The target was an SCP domain-containing protein from the blue mussel, Mytilus edulis. Its binding site was an exposed strand edge flanked by helices and loops.

Target sequence: MKHTGPAVNAPRSLKVHRRSTGSDLSVSQSDHILTLHNVARQQVQPPASNMGNMHWDNELAATAQEYANKCIWGHNSARSNPPTTFSYVGENIYVQTNTMNTDVLESGFTAWDDEKNGFHYDTNTCSNAPCGHYTQIIWAESTALGCGVSHCPSMTNLPDYSFIEYWEFLVCNYGPG

Starting minibinder, 75 residues: MEEEKRQYQIRLKKKGNKYFLEFRIRYREGGEESVLTFSFEVKNSSEVKLPSISNLSLDEFLEKLEEFIEKYVKR

Co-folded model of the target and the binder:
């Protein structure tokens, strides 16, 4: 006969108010990339009167993280299915080799945000390079952000180099996109 | 703005006493945009000659990258 007695009160763990991120990002990491987005949105030139701050959305983050874990270089064609709060979900993706030990959140955001250098808000045009990562960051109708990161020893649709330990794959989803 | 723009960037970066080549490509395909970054430690920074690249497909860029890796990258 096996009887497991009830576990009596574990001290103090019941007083922690956990905020989950929905992804493998820590709370600090999710706050960091959310803040990067919201700072960029508030600094758009010329200033937008209708630009609100986004909030973190655990469901978007879970979708982003599940996709990042597949280690497939490409966009998630199923990111808006099944429908959630948002009928269309936008997406920014970024991948880097892990050779310089740079923070993938900083590197990925900077790569996306640097597209502003070619974006002309008054004419809604883009010179020299794609600007769609930047325009997603500053999309005034977006209210929600969720991101995930995976360390991928290899990536489908990218070359397999034996001297690369892993890729860092960042996925951010935006509601609505 | 229509798709079909591509941007290639190659930068020599120093971190500590090591040098790295950073390759970045931004592209649009099927209405979706992407950015990749490859960074590799180089054997000898004084011997690196940065290639001129423009108007390459992703596949052509990856072929050029492989040639560069063979020539310059520390294994």
């Amino acid at each position: 006969m096996k009887h497991t007695g009830p576990a009596v009160n574990a001290p103090r763990s019941l007083k922690v108010h956990r905020r989950s991120t929905g992804s493998d990002l820590s709370v600090s990491q999710s706050d960091h990339i959310l803040t990067l987005h919201n700072v960029a949105r508030q600094q758009v030139q010329p200033p937008a009167s209708n630009m609100g701050n986004m909030h973190w959305d655990n469901e978007l983050a879970a979708t982003a993280q599940e996709y990042a874990n597949k280690c497939i270089w490409g966009h998630n064609s199923a990111r808006s299915n099944p429908p959630t709060t948002f009928s269309y979900v936008g997406e920014n993706i970024y991948v880097q080799t892990n050779t310089m030990n740079t923070d993938v959140l900083e590197s990925g955001f900077t790569a996306w945000d640097d597209e502003k250098n070619g974006f002309h808000y008054d004419t809604n045009t883009c010179s020299n390079a794609p600007c769609g990562h930047y325009t997603q960051i500053i999309w005034a109708e977006s209210t929600a952000l969720g991101c995930g990161v995976s360390h991928c020893p290899s990536m489908t649709n990218l070359p397999d180099y034996s001297f690369i330990e892993y890729w860092e794959f960042l996925v951010c989803n935006y509601g609505p996109g | 703005m229509e798709e079909e723009k591509r941007q290639y960037q190659i930068r020599l970066k120093k971190k500590g006493n090591k040098y790295f080549l950073e390759f970045r490509i931004r592209y649009r395909e099927g209405g979706e945009e992407s950015v990749l970054t490859f960074s590799f430690e180089v054997k000898n920074s004084s011997e690196v000659k940065l290639p001129s690249i423009s108007n390459l497909s992703l596949d052509e860029f990856l072929e050029k990258l492989e040639e560069f890796i063979e020539k310059y990258v520390k294994r």

The binder's third strand paired with the target's backbone at Val95 and Thr97, while its helix lay against the target loop carrying Tyr161 and Phe163. All structures and binding outcomes here were predicted by computer, not measured. Each candidate was made from the best design so far, called the template. Mutated residues always belong to the binder, and the partners they touch belong to the target.

Candidate 1 combined Val35Ala, Leu36Met, Phe38Glu and Ile69Asn. Val35 had touched the target's Tyr94, Ala111 and His133; Leu36 its Trp73, Val95 and Leu158; Phe38 its Thr97 and Trp167; and Ile69 its Tyr161 and Phe163. Against the template, this variant lost heavily on predicted affinity. It could not be placed reliably on the target, perhaps because so much hydrophobic surface went at once.

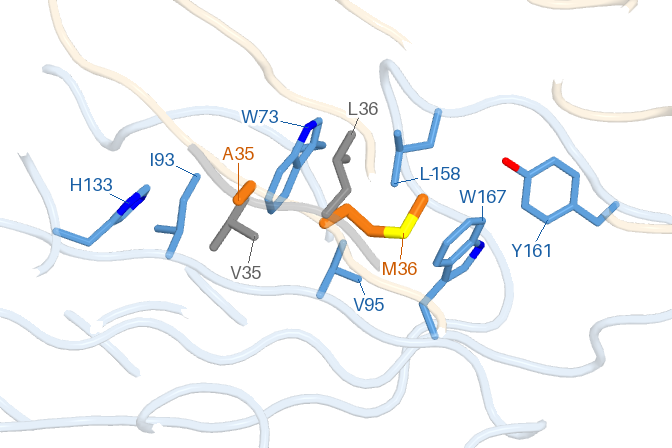
Val35Ala and Leu36Met, with old side chains gray, new ones orange, and target residues, including Trp73, Val95 and His133, blue. In every panel, a dashed line is a polar contact in that particular model; the text counts only contacts that most of the models share.

Candidate 2 revisited two of those hydrophobic contacts with Val35Ala and Ile69Thr. The modelled interaction lost much of its strength. Ala35 only grazed its neighbours, and Thr69 kept Phe163 but not Tyr161, suggesting that smaller side chains left these sites underfilled.

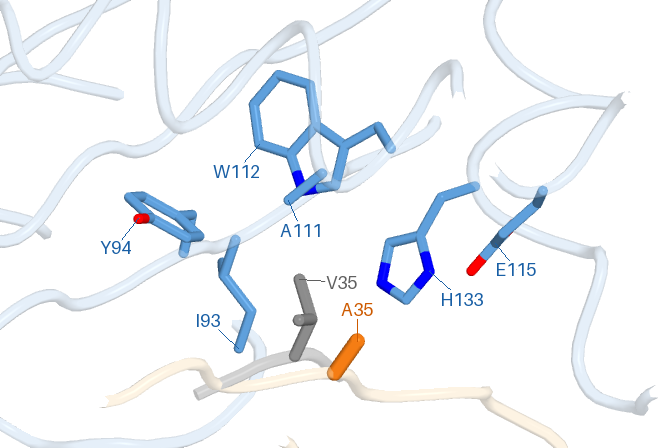
Val35Ala beside target Tyr94, Ala111 and His133.

Candidate 3 carried Lys13Tyr, Val35Ile, Leu62Tyr and Glu66Phe. Lys13 had rested on Met100, Val35 in its pocket by Ala111, and Leu62 on Pro159, while Glu66 brushed Tyr161. One would expect this variant to bind more weakly than the template. Ile35 added Trp112 and Tyr62 kept Pro159, but Tyr13 hardly reached Met100 and Phe66 found no lasting partner. The added aromatic bulk apparently bought little.

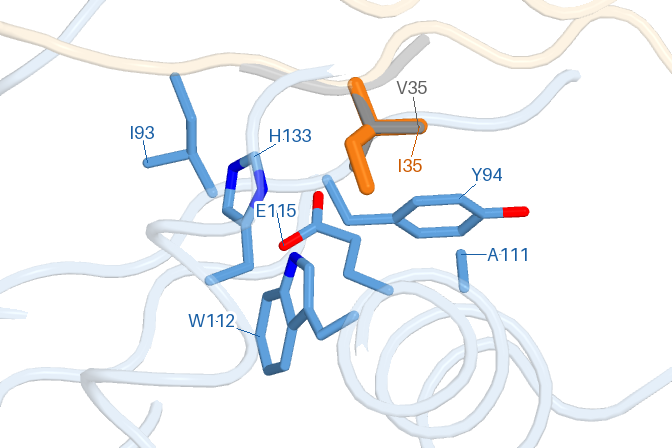
Val35Ile among target Tyr94, Ala111, Trp112 and His133.

Candidate 4 introduced Lys5Asn, Ser34Tyr, Thr37Val and Ser39Arg. Lys5 had hydrogen-bonded to the Cys126 backbone and Thr37 to Tyr94, while Ser34 touched Trp73 and Ser39 touched Met100. As I read the prediction, this was a gain for binding, and the candidate became the template. Tyr34 spread across Trp73, Gly74, His75 and Ile93, Arg39 added hydrogen bonds to Gln96 and Thr102, and Val37 preserved the strand pairing. Asn5 kept only Ala129. Longer side chains probably helped by reaching unused surface, though no single mutation can take the credit.

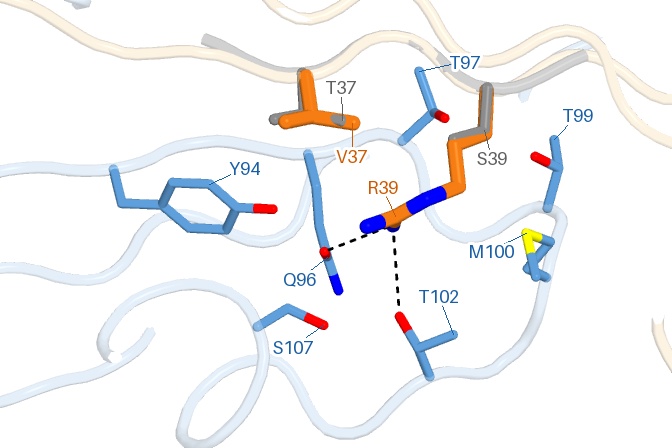
Ser39Arg and Thr37Val with target Tyr94, Gln96, Met100 and Thr102.

Candidate 5 made Tyr27Trp, Glu66Leu, Val73Phe and Arg75Phe. Tyr27 had hydrogen-bonded to the target's Trp73 and Glu66 to Tyr161, while the binder's Val73 and Arg75 leaned on Phe163. On predicted affinity, it fell far behind the template. Trp27 and Leu66 exchanged those hydrogen bonds for simple packing, and neither new phenylalanine held on to the target. Extra hydrophobicity seemed a poor substitute for specific contacts.

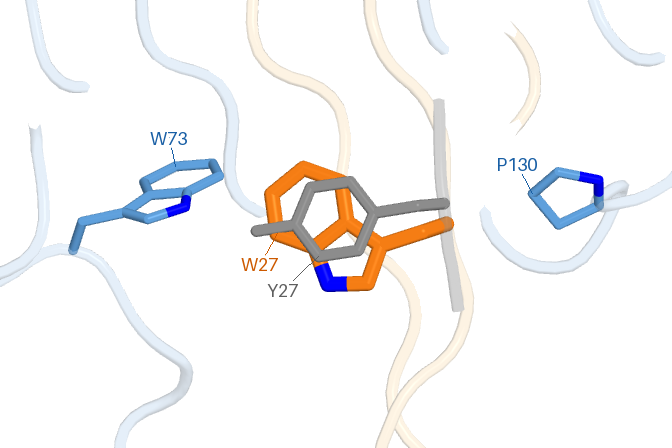
Tyr27Trp near target Trp73 and Pro130.

Candidate 6 comprised Phe20Asn, Tyr27Phe, Glu33Trp and Glu66Asp. Phe20 had covered Thr99 and Met100, while Tyr27, Glu33 and Glu66 hydrogen-bonded to Trp73, the Gly132 backbone and Tyr161, respectively. The computed interaction was much weaker than the template's. Those bonds disappeared, and Asn20 kept only Met100. Phenylalanine lacks tyrosine's hydroxyl and aspartate is shorter than glutamate, which may explain part of the loss.

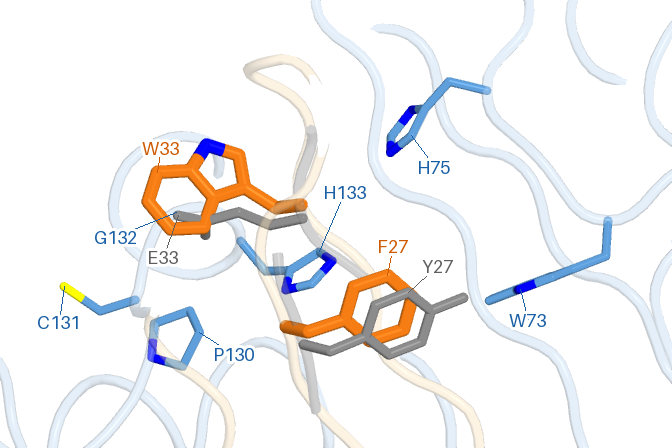
Glu33Trp and Tyr27Phe with target Trp73, Pro130, Gly132 and His133.

Candidate 7 brought Gln7Arg, Val37Ala, Arg39Lys and Glu66Asp. Gln7 had hydrogen-bonded to Asn128 and Ala129, Arg39 to Gln96 and Thr102, and Glu66 to Tyr161; Val37 lay against Tyr94. This variant would be expected to bind less tightly than the template. Ala37, Lys39 and Asp66 retained those partners, but Arg7 merely skimmed its loop, so its lost bonds were a plausible cause.

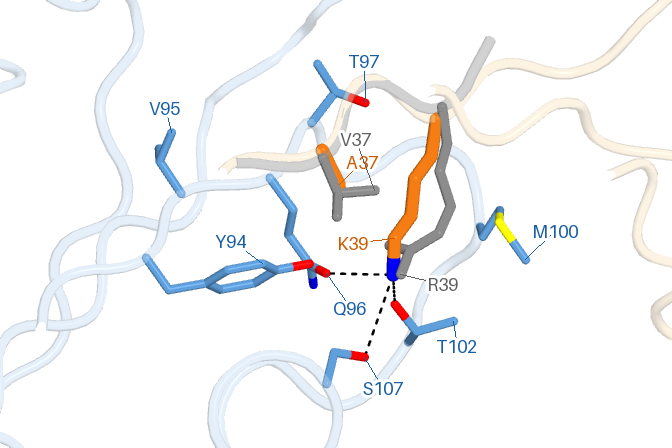
Arg39Lys and Val37Ala near target Tyr94, Gln96, Thr102 and Ser107.

Candidate 8 altered the pairing strand with Glu33Thr, Tyr34Asn, Val37His and Arg39Thr. The old side chains had met Gly132, the Trp73 patch, Tyr94 and Gln96, respectively. I read the computed result as a large loss for binding. No dependable bound arrangement emerged, so contacts could not explain it, although losing the Tyr34 ring or crowding position 37 may have contributed.

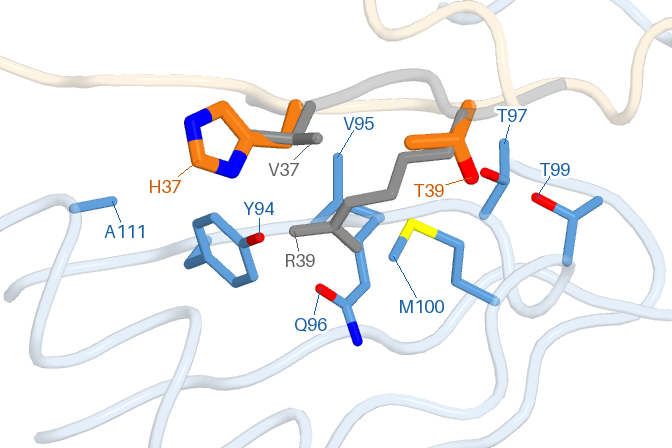
Arg39Thr and Val37His, laid onto the template's pose, near target Tyr94, Gln96 and Met100.

Candidate 9 joined Glu32Gln, Phe38His, Arg39Tyr and Ile69Tyr. Glu32 had formed a salt bridge with Arg79, Phe38 had touched Trp167, Arg39 had bonded to Gln96 and Thr102, and Ile69 had spanned Tyr161 and Phe163. It lost to the template on predicted affinity. Neutral Gln32 gave up the bridge, His38 left Trp167 and bonded to Thr97, Tyr39 lost the side-chain bonds, and Tyr69 kept only Phe163. Any of these could have mattered.

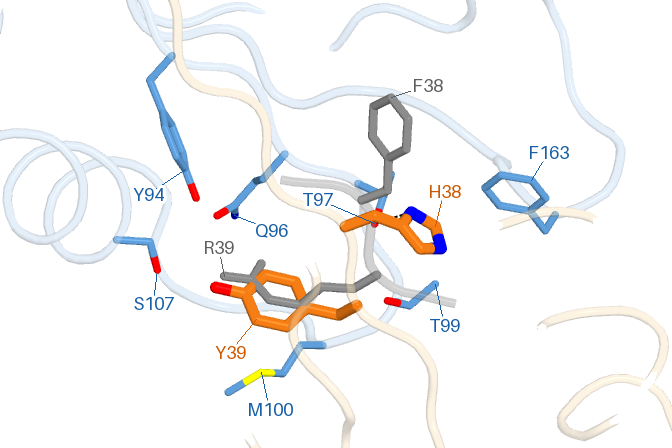
Arg39Tyr and Phe38His beside target Gln96, Thr97, Met100 and Phe163.

Candidate 10 paired Val35Ile with Leu65Ile. Val35 had sat against Ala111 and His133, and Leu65 had just reached Tyr161. The modelled interaction lost strength against the template. Yet Ile35 added Tyr94 and Trp112, and Ile65 met Phe163, so the local contacts did not explain the result. Losses elsewhere, such as between binder Phe20 and target Thr99, hinted at a shifted fit.

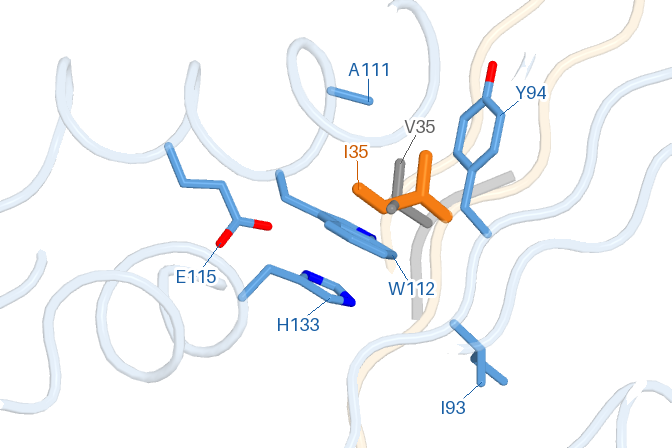
Val35Ile with target Tyr94, Ala111, Trp112 and His133.

Candidate 11 contained Arg26Gln, Glu32Asp, Glu33Asn and Leu36Phe. Arg26 had bonded to the Ala111 backbone and paired with Glu115, Glu32 had paired with Arg79, Glu33 had bonded to Gly132, and Leu36 had touched Trp73 and Val95. One would expect far weaker binding than the template's. Phe36 kept its partners and Gln26 hydrogen-bonded to Glu115, but the salt bridges and these residues' bonds to Ala111 and Gly132 vanished, probably a costly combination.

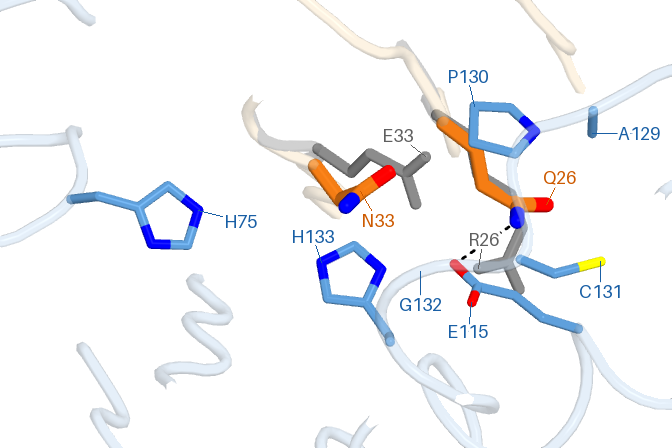
Glu33Asn and Arg26Gln near target Glu115, Gly132 and His133.

Candidate 12 carried Asn17Gly, Phe20Tyr, Glu33Asp and Arg39Thr. Asn17 had lacked a stable partner, Phe20 had covered Thr99 and Met100, Glu33 had bonded to Gly132, and Arg39 to Gln96 and Thr102. To my eye, this was a non-event for predicted binding, and the template stayed. Tyr20 and Asp33 preserved those contacts, while Thr39 kept its backbone bonds but lost the side-chain ones, suggesting that arginine was dispensable here.

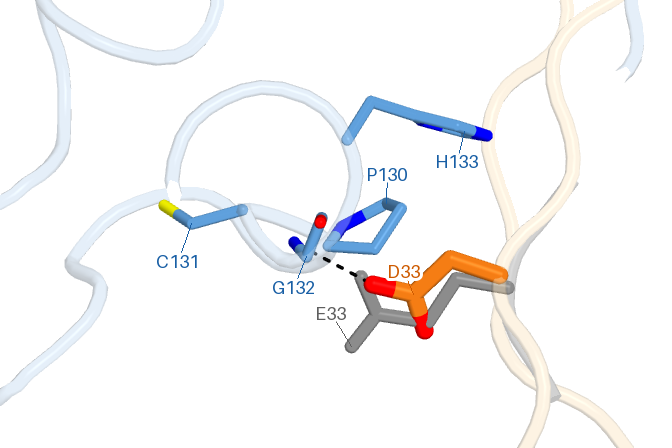
Glu33Asp beside target Pro130, Gly132 and His133.

Candidate 13 combined Arg26Ser and Arg39Asn. Arg26 had engaged Ala111, Glu115 and Pro130, and Arg39 had reached Gln96 and Thr102. Against the template, it lost on computed affinity. Ser26 touched only Pro130, whereas Asn39 bonded to nearby target backbone. Since Arg39 had just proved replaceable, shortening position 26 was the likelier cause.

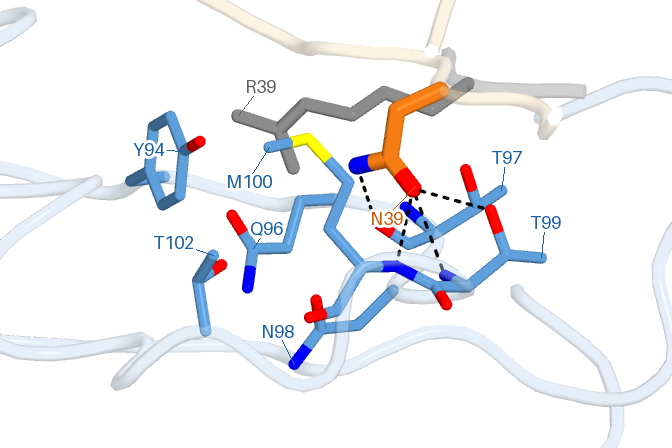
Arg39Asn among target Thr97, Asn98, Thr99 and Met100.

Candidate 14 made Arg26Tyr and Glu33Asp. Arg26 had bonded to the Ala111 backbone and paired with Glu115, while Glu33, bonded to Gly132, had sat near that same negative charge. The predicted interaction gained strength, and this became the template. Tyr26 gave up the salt bridge but kept the Ala111 bond and lay against Ala111, Glu115 and Pro130. Asp33 held Gly132 without closely approaching Glu115. Better packing and reduced repulsion may both have helped, though neither mutation was tested alone.

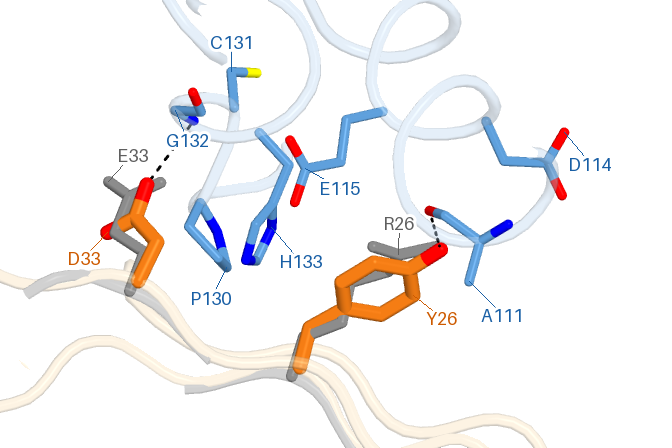
Glu33Asp and Arg26Tyr with target Ala111, Glu115, Pro130 and Gly132.

Candidate 15 introduced Glu32Asp, Leu36Val, Val37Trp and Ile69Val. Glu32 had paired with Arg79, Leu36 had touched Trp73 and Val95, Val37 had met Tyr94, and Ile69 had spanned Tyr161 and Phe163. It would be expected to bind more weakly than the template. Val36 added Trp167, and Trp37 reached Met100, Ser107 and Ala111, but Asp32 lost the bridge and Val69 lost Tyr161. The new packing apparently could not compensate.

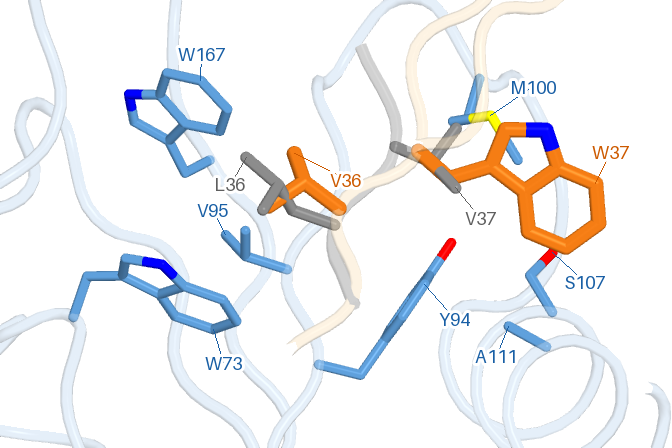
Val37Trp and Leu36Val near target Trp73, Tyr94, Met100 and Trp167.

Candidate 16 brought Tyr26Phe, Glu32Leu, Phe38His and Phe40Tyr. Tyr26 had bonded to Ala111 and Glu32 to Arg79; Phe38 had touched Thr97 and Trp167, and Phe40 had covered Tyr161, Phe163 and Ile164. The way I see it, this was a large loss for modelled binding. Phe26 kept its packing without the hydrogen bond, Leu32 could form no salt bridge, His38 retained only Trp167, and Tyr40 only Phe163. Several anchors probably weakened together.

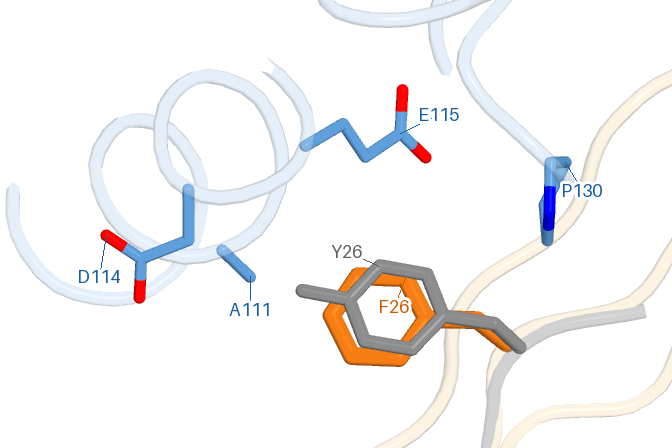
Tyr26Phe beside target Ala111, Glu115 and Pro130.

Candidate 17 comprised Phe20Tyr, Glu32Asp, Glu66Lys and Val73Thr. Phe20 had touched Thr99 and Met100, and the others had met Arg79, Tyr161 and Phe163, respectively. It trailed the template on predicted affinity. Tyr20 kept only Met100, Asp32 again missed Arg79, and Lys66 and Thr73 made no lasting contact. Tyr20 had been tolerated earlier, making the other mutations likelier causes.

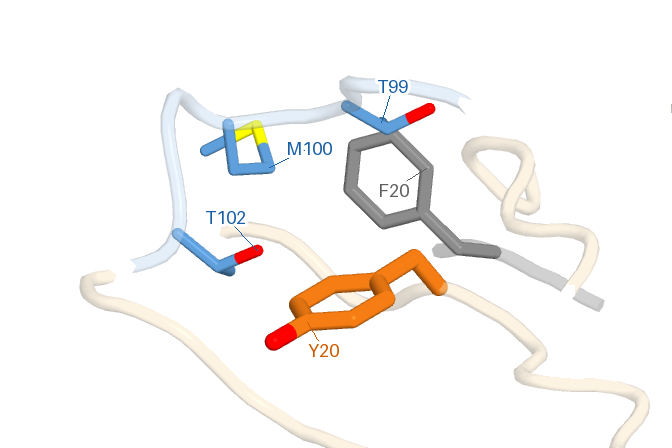
Phe20Tyr near target Thr99, Met100 and Thr102.

Candidate 18 paired Phe38Val with Leu65Ile. Phe38 had rested on Thr97 and Trp167, while Leu65 grazed Tyr161. The computed interaction lost strength against the template. Val38 kept those partners and both new residues reached Phe163, but the binder's Phe40 let go of Tyr161 and Phe163, suggesting a disturbed hydrophobic cluster. Leu65Ile, shared with candidate 10, may have contributed to both losses.

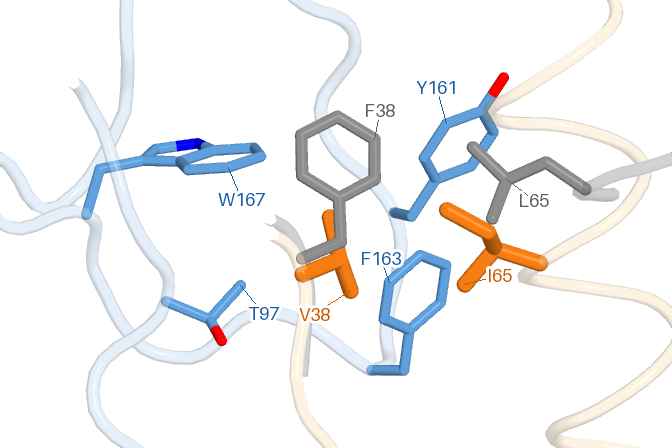
Phe38Val and Leu65Ile with target Thr97, Tyr161, Phe163 and Trp167.

The best design overall was candidate 14, carrying Lys5Asn, Arg26Tyr, Glu33Asp, Ser34Tyr, Thr37Val and Ser39Arg. Its predicted binding was far better than the starting design's, and its interface was modelled with confidence.

Final sequence: MEEENRQYQIRLKKKGNKYFLEFRIYYREGGEDYVLVFRFEVKNSSEVKLPSISNLSLDEFLEKLEEFIEKYVKR

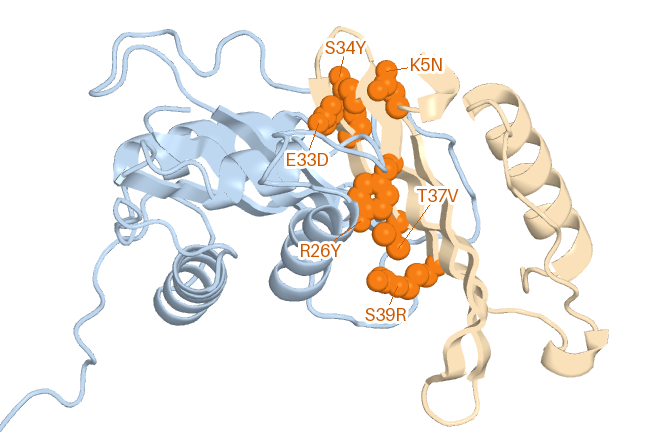
The whole final complex, with the target pale blue, the binder pale orange and side chains that differ from the start as orange spheres.

For this target, the predictions favored a binder strand whose backbone bonds to target His75 and His133 from position 33, Val95 and Thr97 from 37, and Thr97 and Thr99 from 39. Along that strand, they favored glutamate at 32 to reach target Arg79, an acidic residue at 33, tyrosine at 34 over target Trp73, compact valines at 35 and 37, and leucine at 36. Position 39 accepted arginine or threonine. On the neighbouring binder strand, they favored a side chain at 26 that both packs and bonds to the target's Ala111 backbone, as tyrosine did, and a tyrosine at 27 bonding to target Trp73. The target's aromatic patch of Tyr161, Phe163 and Trp167 was best served by the binder's Phe38, Phe40 and Ile69, with a hydrogen bond from Glu66.

Because mutations always came in groups, each preference remains an inference. With that caution, the predictions favored avoiding a shorter or neutral residue at 32, a resized side chain at 35 or 69, polar replacements against the aromatic patch, and hydrophobic bulk added at the expense of hydrogen bonds.